The target is the bacterial pilus assembly protein HicB: MKPEDRYHRFVRWSDEDQCYIGYCPDLYFGGTCHGEQEEATYAELCSIVRDEIAHRLAKGEVLPKPAVRATRDLDFAAA

The starting binder is a nanobody, numbered sequentially along its chain: DVQLQASGGGSVQAGGSLRLSCVASQNSFIIRLWGWYRQVPGSQRERVALIDERSATYAGSVEGRFTISRDNAKNSIYLQMNNLKPEDSAVYYCRAKGLEEYWGQGTQVTVSS

Folding the sequences together gives this model.
Amino acid sequence: MKPEDRYHRFVRWSDEDQCYIGYCPDLYFGGTCHGEQEEATYAELCSIVRDEIAHRLAKGEVLPKPAVRATRDLDFAAA
Amino acid sequence: DVQLQASGGGSVQAGGSLRLSCVASQNSFIIRLWGWYRQVPGSQRERVALIDERSATYAGSVEGRFTISRDNAKNSIYLQMNNLKPEDSAVYYCRAKGLEEYWGQGTQVTVSS
């Protein structure tokens, strides 16, 4: 089990930015990284999260509780 | 809750330079992904540059001429614009990219030939 496995991570396409944006809402507000290739952006996101966990543990910080869950897209119902 | 202030616009001759600044005021959040955007009246807003902690990405029309940078201590980003062209004239906006979108006020850039 890798350190980042406990936190939900995802990438989303941004039409405005014409790229993928990586997210980890338990650790970061908003986007954390970006890239033109979905899989590479996800790999970068995983590396960022792993480095963040290592940094916080080295400082003796308590990691946040994993809390992120899927939410239905309410705009789906309006269409 | 986060306010962004873009500044540094003005009028210059073609071939000139300007440096734009964007400062985030009042934040209890770390902003890791920022962008510069520009808009000419009647057109869609276009991405000029994005920056995260590891890399920056540019629109093809500005690559090699514009440089985005960040100063985490000042909660700021910058856009150095060199070799400006009349087609770079626009209102420039900065943005903190997140699940909830935050926009700065625009700053006008006007490039005369």

All structures and binding effects here are predicted by computation, not measured.

## Round 1

Binder L33 rests against target I21, G31 and H34. Is the swap L33->H deleterious to binding?

Yes, it is predicted to be severely so, and the starting design remains the current lead. No reliable pose emerges. Histidine may be too polar to replace leucine beside target I21.

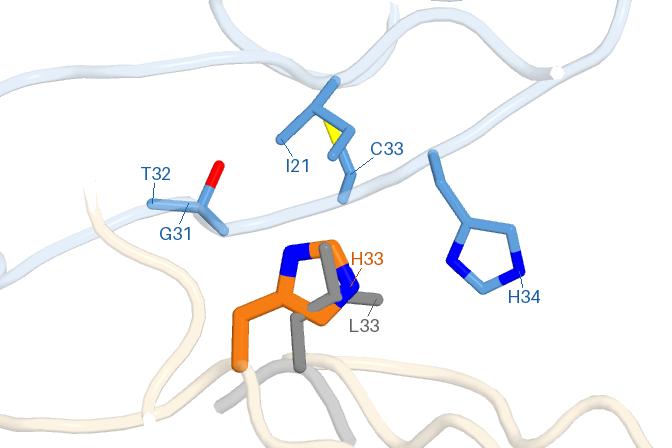
L33->H, with the old side chain gray, the new one orange, and target I21, G31 and H34 blue. Throughout, dashed lines are the polar contacts of just the one model drawn; a bond that most other predictions lack is treated as absent in the text.

## Round 2

Binder L50 touches target D17 and H34. Binder R54 and R95 form salt bridges with target D51 and E16 respectively, while binder Y102 has no steady contact. Does binding go down after L50->F, R54->H, R95->Y and Y102->H?

Yes, predicted binding falls sharply. The binder cannot be placed with confidence. Losing two salt bridges could contribute, but no swap is isolated.

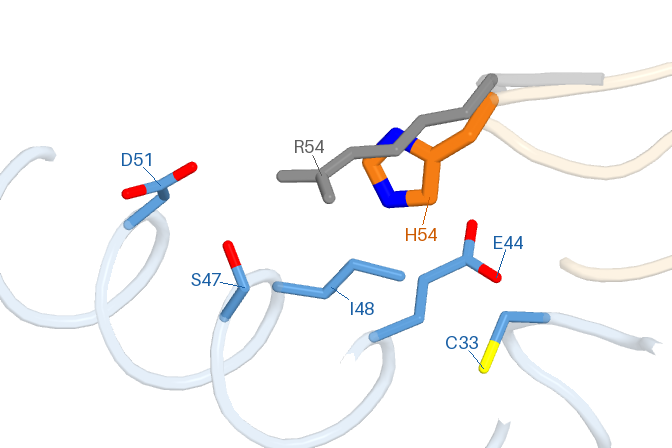
R54->H, overlaid on the earlier pose near target E44, S47 and D51.

## Round 3

Binder F29 touches target F29. Binder K97 forms salt bridges with target E16 and D17 and a backbone hydrogen bond with target G31. Do F29->W and K97->Q affect binding?

They seem to: modelled binding weakens. The tryptophan adds contact with target Y28. The glutamine keeps the backbone bond and meets target I21, without the salt bridges. These contacts do not settle which swap hurts.

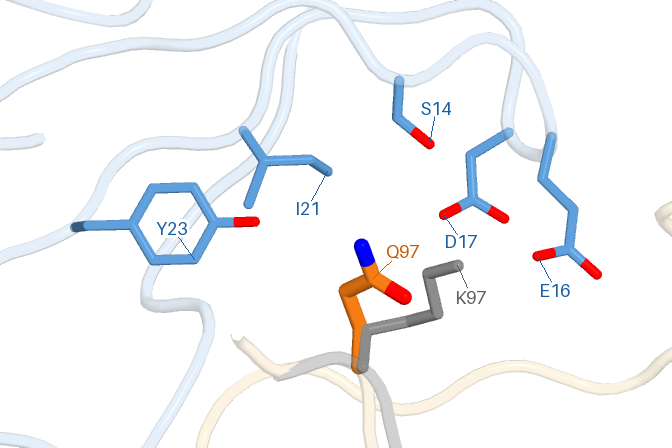
K97->Q near target E16, D17 and I21.

## Round 4

Binder L50 lies against target D17 and H34, while binder G98 grazes target Y23, G30 and G31. Are L50->S and G98->Y deleterious?

Yes, the pair is predicted to be. The tyrosine gains contacts including target I21 and Y23, but the serine holds none. The pose shifts, and binder L33 loses target I21 and H34, perhaps displaced by the bulky ring.

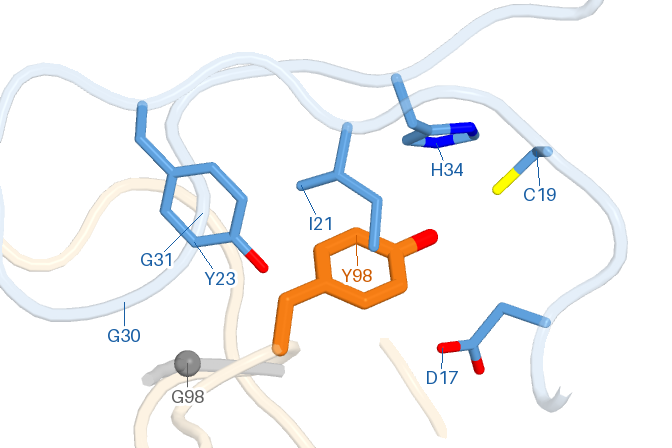
G98->Y near target I21, Y23 and H34.

## Round 5

Binder L33 contacts target I21, G31 and H34. Binder D52 touches target C33 and hydrogen-bonds to target H34. Does binding drop after L33->Y and D52->Q?

Yes, computed binding drops steeply, with no dependable pose. Larger side chains may disturb the close fit around target H34.

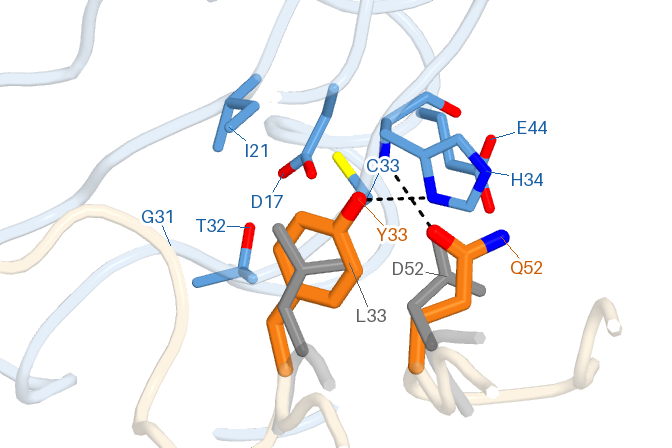
L33->Y and D52->Q near target I21, C33 and H34.

## Round 6

Binder S55 only brushes target H34. Does S55->D affect binding?

It doesn't appear to in the prediction, so the current lead stays. The aspartate sits near the similarly charged target E44, where water may soften the repulsion.

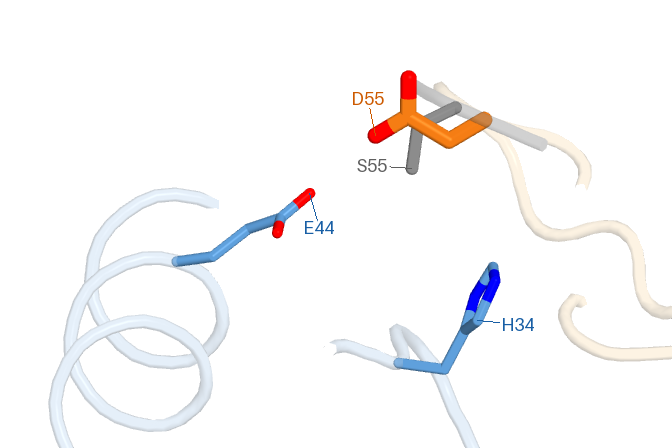
S55->D near target H34 and E44.

## Round 7

Binder Y102 makes no lasting contact with the target. Is Y102->E deleterious?

No, it is predicted to be about neutral, and it is not kept. Glutamate finds no steady partner either, which suggests this position lies outside the interface.

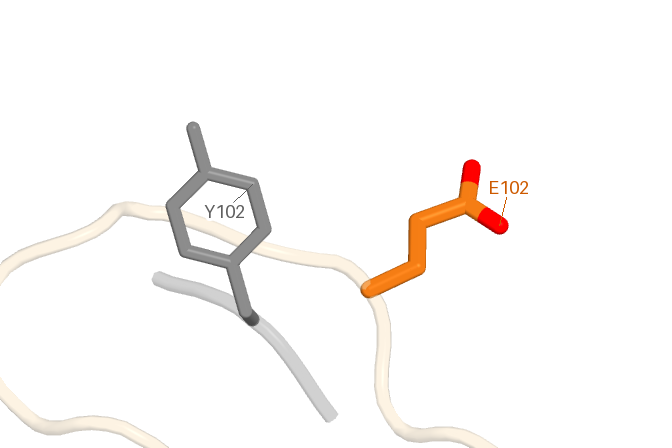
Y102->E, with the old binder overlaid on the new pose and no target residue close enough to draw.

## Round 8

Binder R32 contacts target Y28 and T32, and binder L50 contacts target D17 and H34. Binder I51 has no steady partner, and binder L99 skims target G30. Does binding go down after R32->Q, L50->F, I51->L and L99->F?

Yes, modelled binding declines. Binder F50 adds target C19 and I21, and binder F99 reaches target Y23 and P25. However, binder L33 loses target H34 and binder Y37 loses target E16, so the new rings may unsettle existing packing.

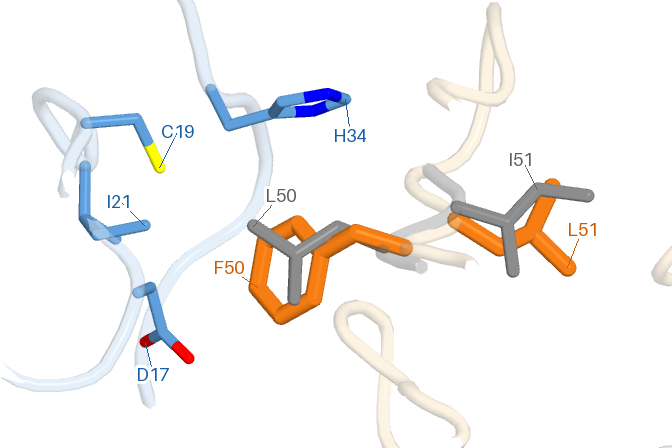
L50->F and I51->L near target C19, I21 and H34.

## Round 9

Binder L33 and L50 both press against target H34. Binder A56 grazes it, and binder Y102 has no stable contact. Do L33->Q, L50->S, A56->G and Y102->I affect binding?

They seem to: predicted binding weakens greatly, and the pose is uncertain. Replacing both leucines with polar residues plausibly strips away hydrophobic packing.

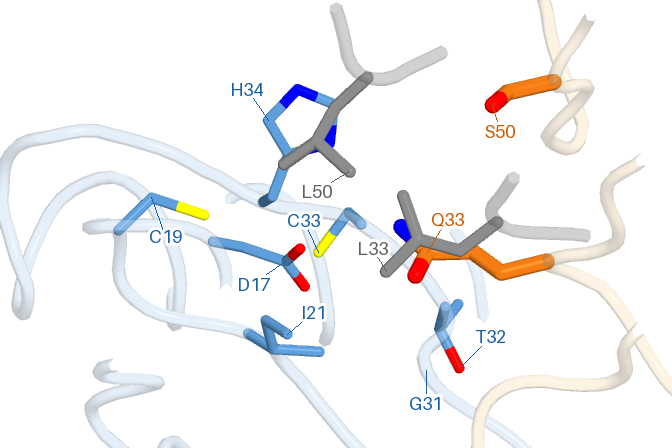
L33->Q and L50->S near target D17, I21 and H34.

## Round 10

Binder L50 touches target D17 and H34, while binder D52 hydrogen-bonds to that histidine's backbone and side chain. Are L50->R and D52->Y deleterious?

Yes, strongly so in the prediction. No trustworthy pose results. Two bulky replacements may crowd the site and break the aspartate's hydrogen bonds.

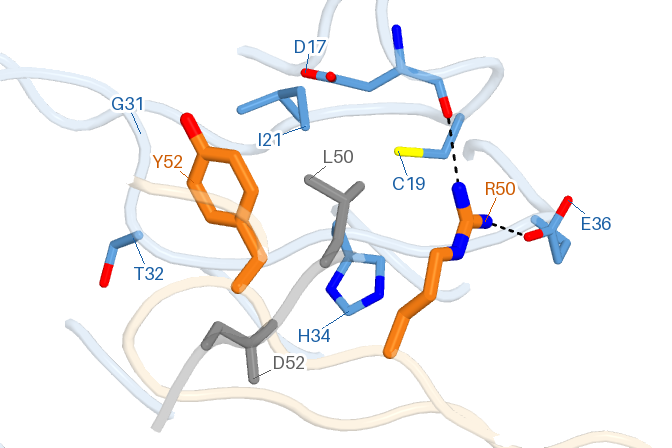
L50->R and D52->Y near target D17 and H34.

## Round 11

Binder L50 and D52 engage target H34, binder I51 lacks steady contact, and binder R95 pairs with target E16. Does binding fall after L50->I, I51->L, D52->M and R95->M?

Yes, computed binding falls a long way, leaving the pose unresolved. One possible cause is that methionine cannot reproduce the aspartate's hydrogen bonds or the arginine's salt bridge.

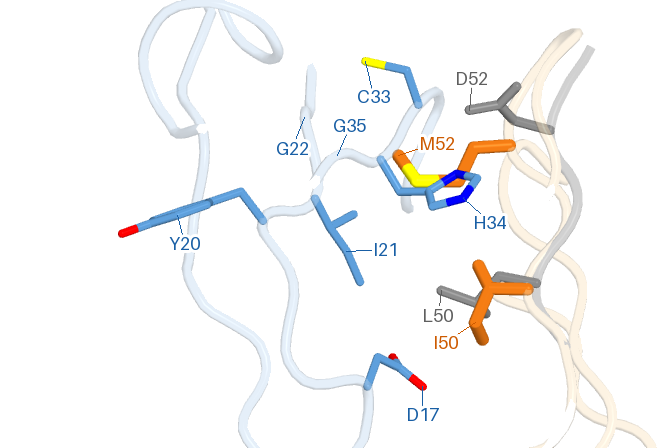
D52->M and L50->I, overlaid on the earlier pose near target D17, C33 and H34.

## Round 12

Binder K97 pairs with target E16 and D17, and its backbone bonds to target G31. Does K97->G affect binding?

It seems to: predicted binding improves, and this becomes the current lead. The salt bridges vanish, but the backbone bond survives. Binder I30 gains a backbone bond to target F29, which binder I31 now touches too. Removing the long side chain may let the neighboring loop settle closer.

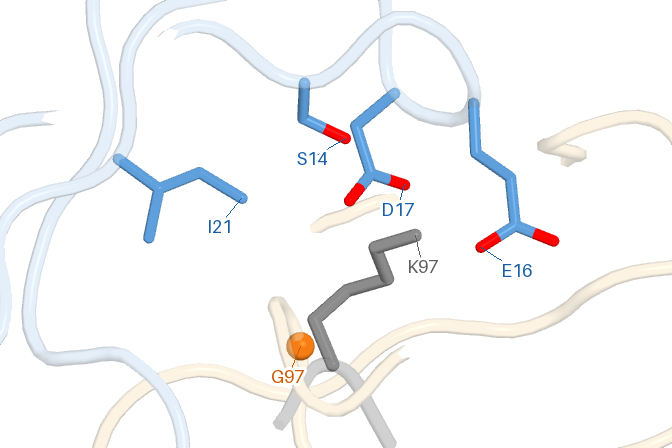
K97->G near target E16, D17 and I21.

## Round 13

Binder I30 touches target Y28 and bonds to the backbone of target F29. Binder R32 contacts target Y28 and T32 and forms a salt bridge with target E52. Are I30->L and R32->G deleterious?

No, they are predicted to be advantageous, and both join the current lead. Binder L30 adds a backbone bond to target L27 and touches target E52. Binder G32 makes little contact, but binder F29 now spreads across target D26 through F29. A better-seated loop probably outweighs the lost salt bridge, though neither swap is tested alone.

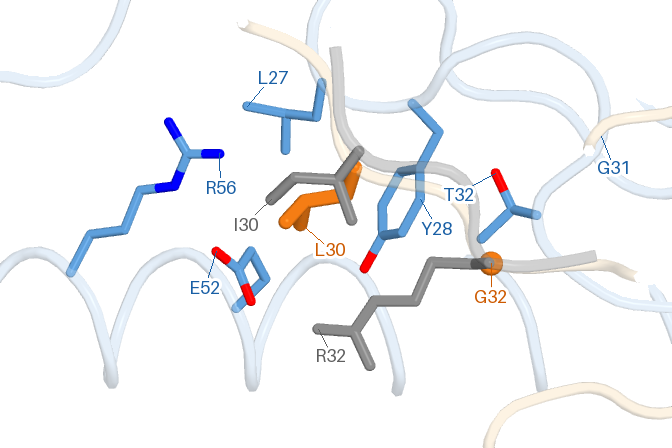
I30->L and R32->G near target L27, Y28 and E52.

## Round 14

Binder L33 and L50 lie against target H34, which binder S55 brushes. Binder I31 grazes target Y28 and F29. Does binding go down after I31->L, L33->R, L50->I and S55->W?

Yes, modelled binding plunges. Binder R33 gains a salt bridge with target D17, and binder W55 bonds to target H34. Yet binder I50 has no steady contact, and hydrogen bonds from binder T57 to target H34 and binder G97 to target G31 disappear. The added bulk may distort the fit.

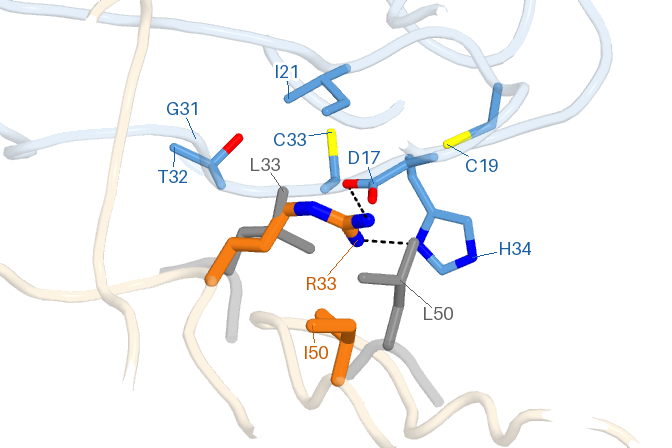
L33->R and L50->I near target D17, I21 and H34.

## Round 15

Binder F29 covers target D26 through F29. Binder G32 skims target Y28, binder E53 hydrogen-bonds to it, and binder G97 bonds to target G31. Do F29->Y, G32->P, E53->M and G97->S affect binding?

They seem to: computed binding weakens. The proline and methionine touch target Y28, and the serine keeps the backbone bond. But binder Y29 contacts only target F29, and binder L30 loses its bond to target L27, suggesting a less snug loop.

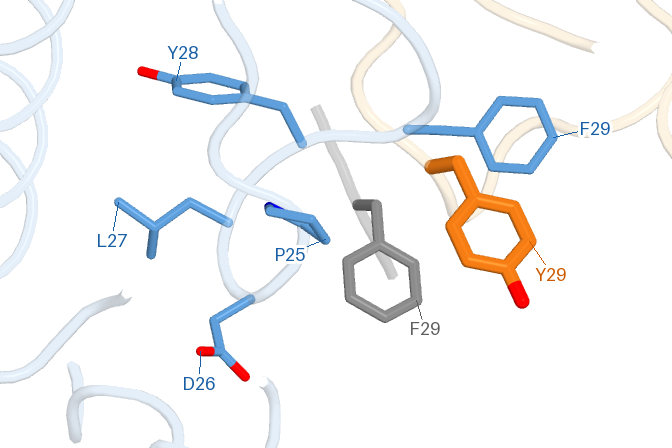
F29->Y near target D26, L27, Y28 and F29.

## Round 16

Binder S55 brushes target H34, and binder G98 has no steady partner. Binder L99 touches target F29, while binder E100 sits near the similarly charged target E16. Are S55->R, G98->V, L99->E and E100->Q deleterious?

No, together they are predicted to be advantageous, and all are kept. Binder R55 bonds to the backbone of target H34, and binder V98 grazes target D17 and I21. Binder E99 forms a salt bridge with target R12 and a hydrogen bond with target Y23, while binder Q100 meets target F29. Better charge matching is a plausible reason, though no single swap can take the credit.

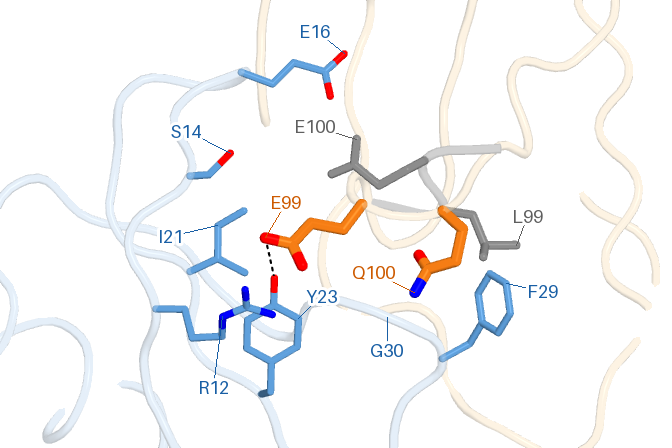
L99->E and E100->Q near target R12, E16, Y23 and F29.

## The final design

The best design carries the swaps from rounds 12, 13 and 16 and is predicted to bind far better than the start: DVQLQASGGGSVQAGGSLRLSCVASQNSFLIGLWGWYRQVPGSQRERVALIDERRATYAGSVEGRFTISRDNAKNSIYLQMNNLKPEDSAVYYCRAGVEQEYWGQGTQVTVSS

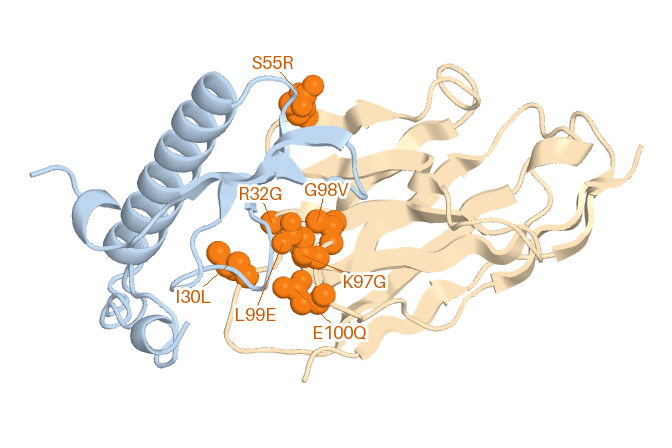
The final complex, with the target pale blue, the binder pale orange and changed side chains as orange spheres.

The predictions favor a binder that surrounds target H34 with leucines at 33 and 50 and hydrogen bonds from binder D52 and T57. Binder Y37 and R47 hold target D17, while binder R54 and R95 supply positive charge to target D51 and E16.

They also favor backbone pairing with target L27, F29 and G31, seen with phenylalanine at binder position 29, leucine at 30 and glycines at 32 and 97. An acid at binder position 99 facing target R12, with a neutral residue at 100, appears to suit the local charges.

They disfavor polar or bulky replacements at binder positions 33 and 50, and giving up binder D52, although of these only L33->H is tested alone. Extra contacts and salt bridges are not expected to help when they cost the existing close fit.